Q: The target is a CarD family transcriptional regulator from Eubacteriales, possibly just one domain of it.

Target sequence: MFLVNHYIMYGVVGICRIRSIGNLDGEGLDPAKLYYTLEPLQSNGSTIYTPVENNKVRMRSIISREEAVKLIQEVPQLKPIRILDDKRCEQIYKEALKENDCCELLQLFKYLSDKEYKRSGNNQKLSAMDKKYMDLIKSRLFGELAIVLGIPCEKAESEIVERIEATKVKGK

Starting minibinder: MSEKLKQEEAVEIKLKVAEEKGVKYSDAEEVRKGLNAAYGIDADDVFISITREKLLELAEAYFDEQ

Predicted structure:
Amino acid sequence: MFLVNHYIMYGVVGICRIRSIGNLDGEGLDPAKLYYTLEPLQSNGSTIYTPVENNKVRMRSIISREEAVKLIQEVPQLKPIRILDDKRCEQIYKEALKENDCCELLQLFKYLSDKEYKRSGNNQKLSAMDKKYMDLIKSRLFGELAIVLGIPCEKAESEIVERIEATKVKGK
Amino acid sequence: MSEKLKQEEAVEIKLKVAEEKGVKYSDAEEVRKGLNAAYGIDADDVFISITREKLLELAEAYFDEQ
């Protein structure tokens, strides 16, 4: 059970703050059923009411500060996800954004960064589909890290991008 | 304010946007599904409360994708 004022990752919506826990009044609603009231940080002007006993949308607490620092430090050693069939990329991206596993999202970010780098060497850009998901993955990953570390999203991104760029300069 | 009243207001707004876009009318059930879908939620026991301005923005994007 998550606590009021804690941050969670809520499915494809991403980072939310728990505002309250309580019952909902309404026609056809079970008055004994408890709901989280969620405030999405990246979707201003909306509130989400989701059952406390929820098995339909993936939910987890944000990672600890220690986990975030370790993740950033391990960027150079973290192997990119290997995608053998380009036709399966979009499904892999979609599933990762529902799961919200930081390590997996970082591996996908590294994969897409490598792909973008290689294509730029041939005067090409990422496909529209790859660019769309790269932006979503960046927003999700760096949004969580920013909250955990108490820093701007841009700074969380630069820490990771600099470490990725260092491996490319070495010719790897 | 009850969840039913909020949903009726959302339906009215979404139908107005549909008319402006020249698309077929949606009923209340279709509007609720569209709102949850705009948030990537495939669950019938999740409810979304939203400002008028944000609802108009999402309704417009939803119908542009149809």

A: The structures are computed rather than measured, so every effect on binding is a prediction.

Q: The first design changes binder glutamine 7 to proline in the first helix and isoleucine 50 to alanine in the strand. What happens?

A: The pair is predicted to be strongly beneficial and becomes the working design. Gln7 has no steady contact, whereas Pro7 rests against target Tyr49. Position 50 only grazes target Gly45 and Ser46 either way, but binder Lys4 gains contacts with both. Neither substitution can be credited alone.

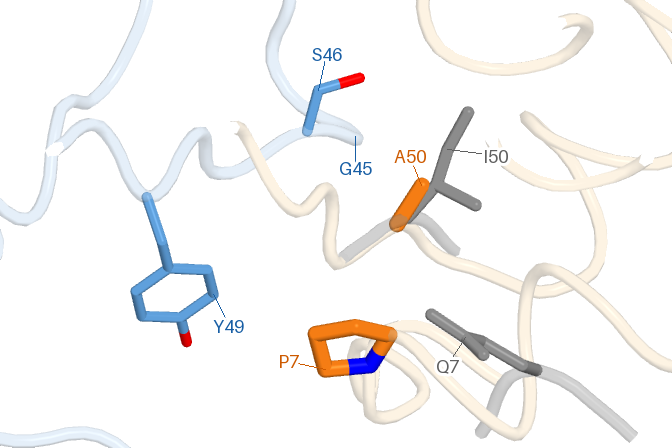
Glutamine 7 to proline and isoleucine 50 to alanine by target Gly45, Ser46 and Tyr49, with old side chains gray, new ones orange and the target blue. In every panel, a dashed line is a polar contact in that particular model; the text counts only contacts that most of the models share.

Q: What about glycine 40 to alanine in a loop, with lysine 54 to glutamine in the third helix?

A: This is predicted to be strongly deleterious. Binder Gly40 lies near target Val12, and Lys54 brushes target Ser43, Gly45 and Ser46. The variant has no reliable placement on the target, so contacts cannot explain the loss.

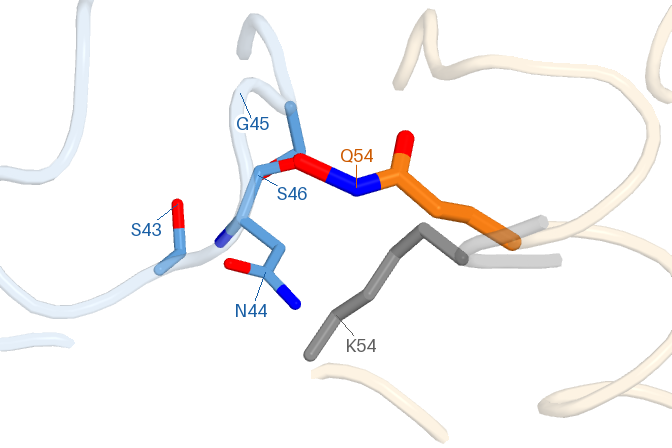
Lysine 54 to glutamine near target Ser43, Asn44, Gly45 and Ser46.

Q: And serine 49 to alanine, in the strand?

A: The predicted effect is deleterious. The backbone hydrogen bond to target Thr47 survives, but packing on target Tyr49 goes, as does that of binder Asp45 on target Lys56. The serine hydroxyl may help the strand fit snugly.

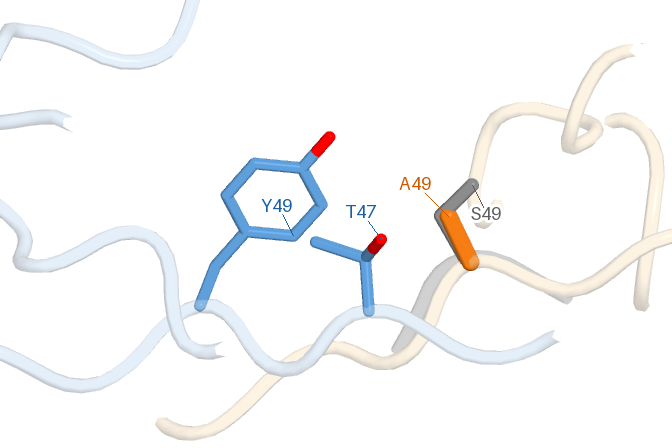
Serine 49 to alanine beside target Thr47 and Tyr49.

Q: What does lysine 54 to glutamine do alone?

A: It is predicted to be highly deleterious. Gln54 finds a hydrogen bond to the backbone of target Asn44, but binder Thr51 and Lys4 lose theirs to the backbone of target Gly45 and Ser46. The new bond seems to come at the expense of the existing fit along this loop.

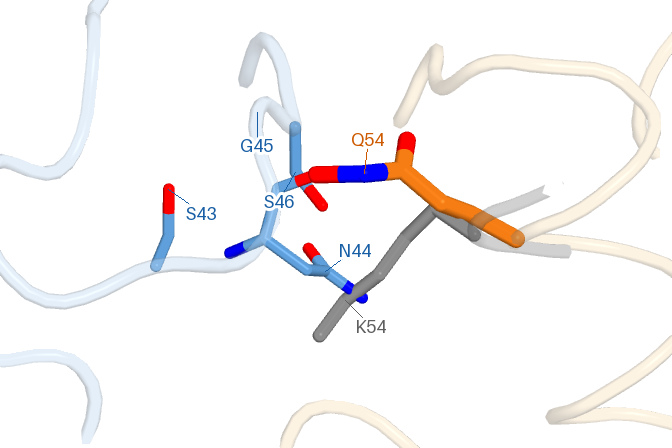
Lysine 54 to glutamine by the target loop around Asn44 and Gly45.

Q: How does alanine 50 to leucine fare?

A: A large deleterious effect is predicted. Leu50 presses on target Ser46 and binder Lys4 gains packing on target Thr47, while binder Ile41 leaves target Ile48 and Asp45 stops packing on target Lys56. The extra bulk may shift the binder.

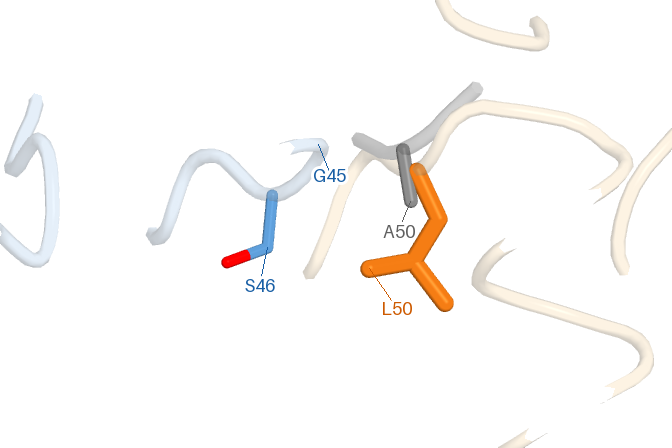
Alanine 50 to leucine next to target Gly45 and Ser46.

Q: And lysine 4 to arginine, near the binder's N terminus?

A: That is predicted to be deleterious. Arg4 keeps the hydrogen bond to target Thr47 and adds a salt bridge with target Glu39, but gives up lysine's contacts with target Gly45 and Ser46. Lying close to that loop apparently matters more than the charge pair.

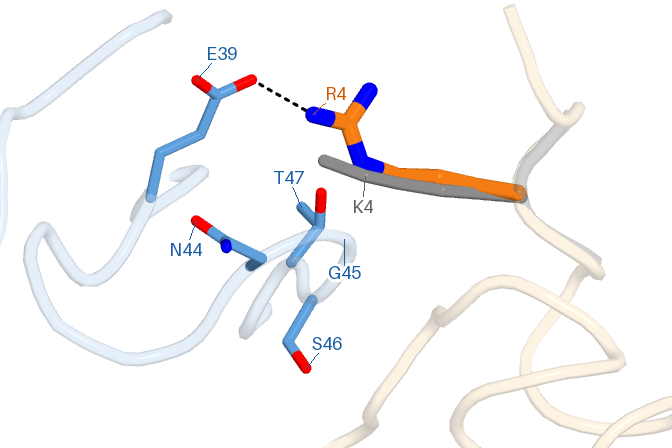
Lysine 4 to arginine near target Glu39, Gly45, Ser46 and Thr47.

Q: What about valine 46 to tryptophan, just before the strand, with phenylalanine 47 to tyrosine within it?

A: Together they are predicted to be severely deleterious. Binder Val46 normally sits on target Thr50, and Phe47 against target Leu24, Leu29, Tyr35 and Tyr49. No dependable complex emerges. Tryptophan may be too large, but this pair cannot establish that.

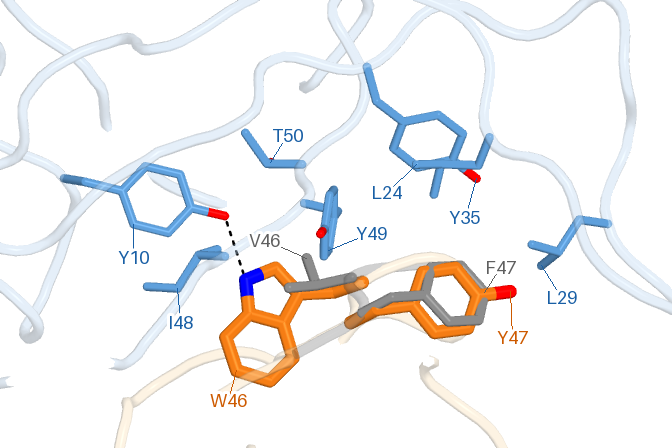
Valine 46 to tryptophan and phenylalanine 47 to tyrosine near target Leu24, Leu29, Tyr35, Tyr49 and Thr50.

Q: Suppose lysine 4 and lysine 54 both change to asparagine?

A: The prediction is strongly deleterious. Asn4 hydrogen-bonds to target Gly45 and Thr47 but loses lysine's packing. Asn54, like glutamine, bonds to the backbone of target Asn44, and again binder Thr51 loses its backbone bond to target Gly45.

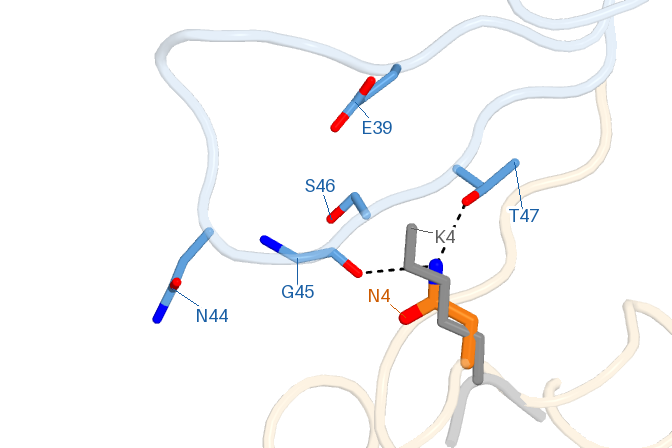
Lysine 4 to asparagine near target Gly45, Ser46 and Thr47.

Q: And phenylalanine 47 to lysine, with lysine 54 to glutamine?

A: This too is predicted to be highly deleterious, and the binder's position becomes uncertain. A charge probably suits the target's leucine and tyrosine patch poorly, though Gln54 is costly by itself.

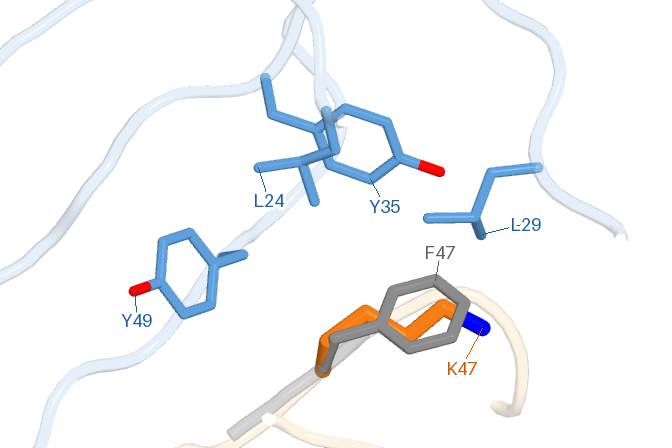
Phenylalanine 47 to lysine by target Leu24, Leu29, Tyr35 and Tyr49.

Q: What follows from lysine 4 to histidine with aspartate 45 to tyrosine, in the loop before the strand?

A: The predicted result is strongly deleterious. His4 keeps only some of lysine's contacts. Tyr45 hydrogen-bonds to target Asn55 and the Lys56 backbone, but cannot replace aspartate's salt bridges with target Lys33 and Lys56. Binder Asp44 loses its bridge to Lys56 too, suggesting that this basic patch prefers acidic partners.

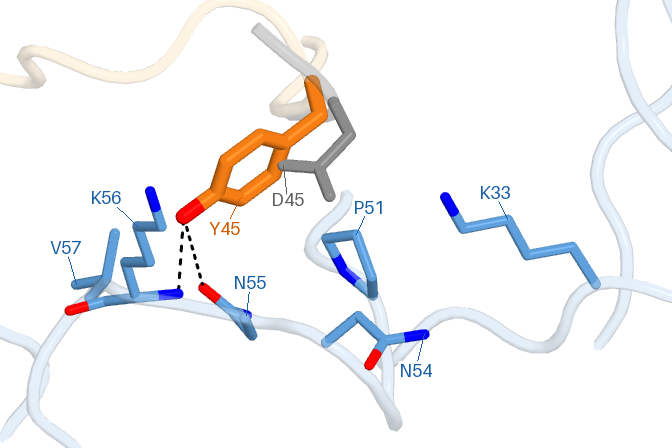
Aspartate 45 to tyrosine near target Lys33, Pro51, Asn55 and Lys56.

Q: How about phenylalanine 47 to tyrosine with glutamate 60 to aspartate, in the third helix?

A: These are predicted to be beneficial, and both enter the working design. Tyr47 keeps phenylalanine's packing and its backbone bond to target Tyr49, while position 60 has no steady contact either way. The contacts leave the gain unexplained. Tyrosine's fit here does cast suspicion on Trp46 in the earlier pair.

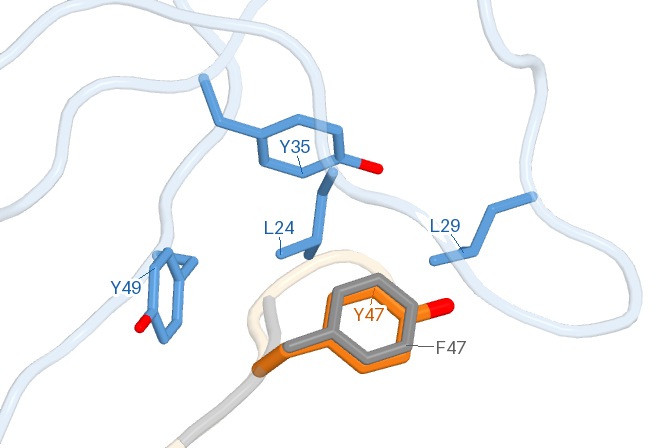
Phenylalanine 47 to tyrosine against target Leu24, Leu29, Tyr35 and Tyr49.

Q: And tyrosine 39 to tryptophan in the second helix, with serine 49 to glutamine?

A: A strongly deleterious outcome is predicted. Trp39 touches more of the target, including Val13, Pro40 and Ile48, but lacks tyrosine's hydrogen bond to target Ser46. Gln49 hydrogen-bonds to target Tyr49 instead of packing on it, and binder Thr51 loses its backbone bond to target Gly45. The larger side chains may pry the strand's end away.

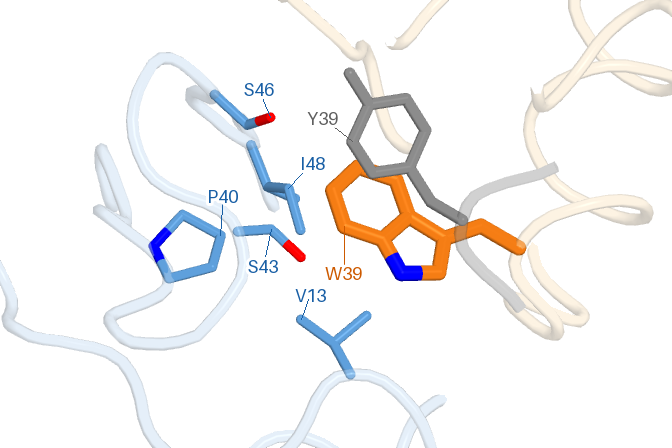
Tyrosine 39 to tryptophan near target Val13, Pro40, Ser43, Ser46 and Ile48.

Q: What does valine 46 to asparagine do?

A: It is predicted to be severely deleterious, leaving no trustworthy binding arrangement. Valine packs on target Thr50, and the trouble with both asparagine and the tryptophan pair suggests a need for a compact, nonpolar side chain.

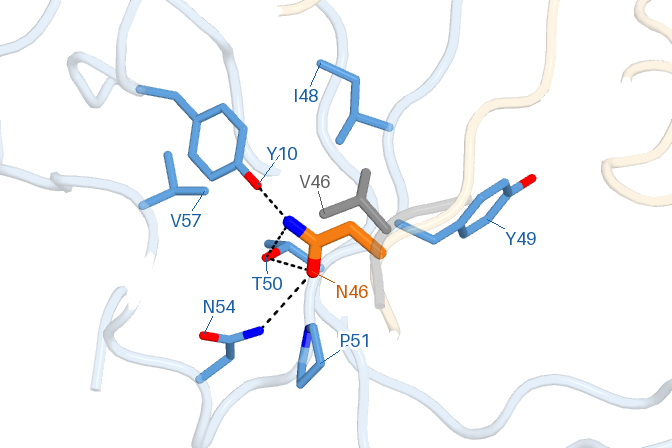
Valine 46 to asparagine near target Tyr10, Ile48 and Thr50.

Q: And isoleucine 13 to phenylalanine, in the first helix?

A: This substitution is predicted to be beneficial and joins the working design. Neither residue steadily touches the target, so contacts offer no explanation. Better packing within the binder is one possibility.

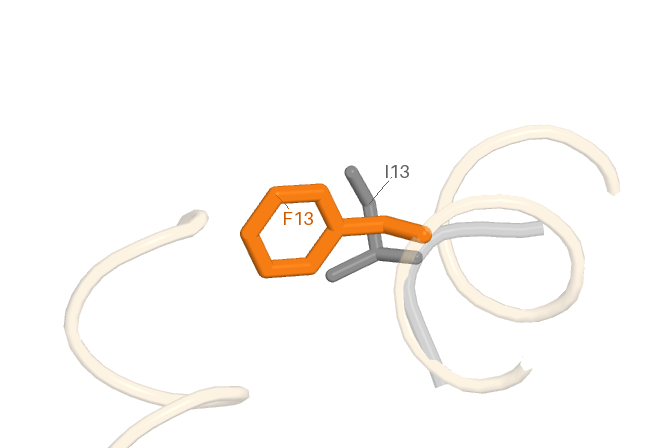
Isoleucine 13 to phenylalanine, with no target residue close enough to draw.

Q: What about tyrosine 47 to glutamate?

A: The predicted effect is strongly deleterious, with no convincing docked structure. Glutamate removes the ring lying against the target's leucines and tyrosines. As the lysine variant hinted, this patch seems to favor an aromatic over a charge.

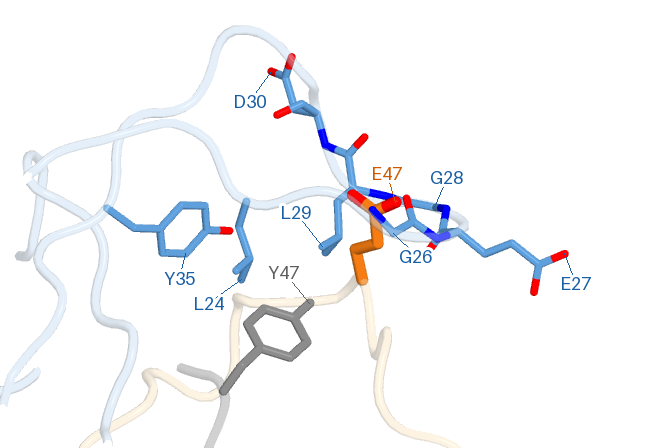
Tyrosine 47 to glutamate, laid onto the earlier design's pose, near target Leu24, Glu27, Leu29 and Tyr35.

Q: And tyrosine 39 to methionine with serine 49 to alanine?

A: The combination is predicted to be neutral, so the working design stays. Met39 trades tyrosine's contacts with target Ser46 for packing on target Ile48, and Ala49 again loses packing on target Tyr49. Binder Ala50 settles against target Ser46, while Lys54 loses a hydrogen bond it makes to target Ser43 in the working design. Methionine may offset alanine's earlier cost, though the rest of the binder has also changed.

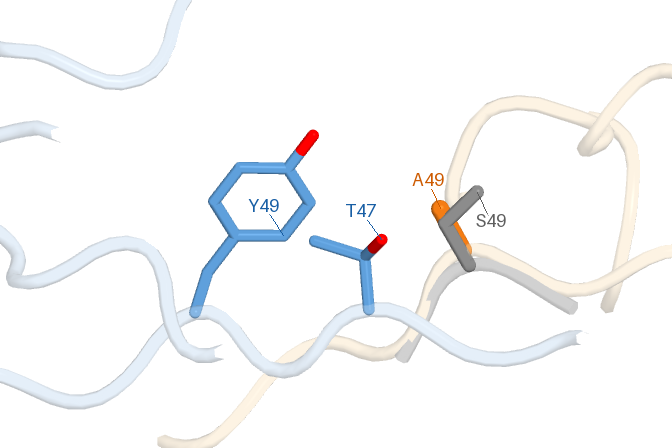
Serine 49 to alanine alongside target Thr47 and Tyr49.

Q: What about tyrosine 47 to phenylalanine with lysine 54 to glutamine?

A: They are predicted to be deleterious. Phe47 keeps the same contacts. Gln54 swaps the bond to target Ser43 for bonds to the backbone of target Asn44 and Ser46, while binder Thr51 and Tyr39 lose theirs to target Gly45 and Ser46. This resembles glutamine's effect alone, making it the likelier cause.

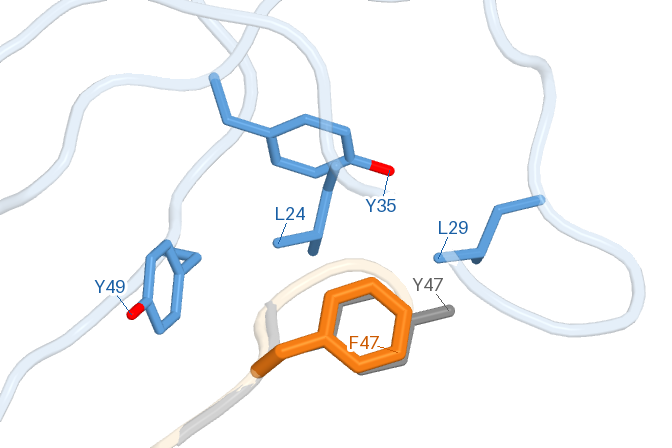
Tyrosine 47 to phenylalanine by target Leu24, Leu29, Tyr35 and Tyr49.

Q: Which design is best overall?

A: The one carrying Pro7, Phe13, Tyr47, Ala50 and Asp60. It is predicted to be far better than the start, with a confidently modeled interface.

Final sequence: MSEKLKPEEAVEFKLKVAEEKGVKYSDAEEVRKGLNAAYGIDADDVYISATREKLLELADAYFDEQ

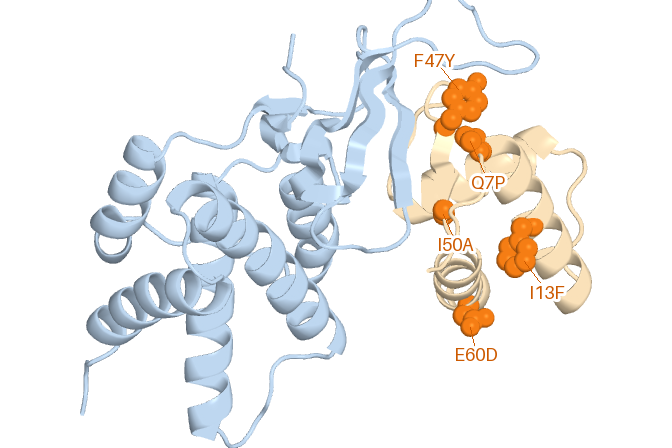
The final complex, with the target pale blue, the binder pale orange and side chains that differ from the start as orange spheres.

Q: What does this target want from a binder?

A: The predictions favor a strand paired with the target's, with backbone bonds from binder positions 47, 49 and 51 to target Tyr49, Thr47 and Gly45. Along it, they favor compact, nonpolar Val46, an aromatic at 47 against target Leu24, Leu29, Tyr35 and Tyr49, and small residues at 49 and 50.

Around the strand, the favored binder has Asp44 and Asp45 facing target Lys56 and Lys33, Ile41 on target Tyr10, Val13 and Ile48, and Pro7 on target Tyr49. Lys4 and Lys54 lie along the target loop around Gly45, and Tyr39 bonds to target Ser46, though methionine appears tolerable alongside Ala49.

The predictions argue against a charge at 47, polarity or bulk at 46, leucine at 50 and replacing either lysine. Added side-chain contacts are not expected to help when they cost the backbone bond between binder Thr51 and target Gly45.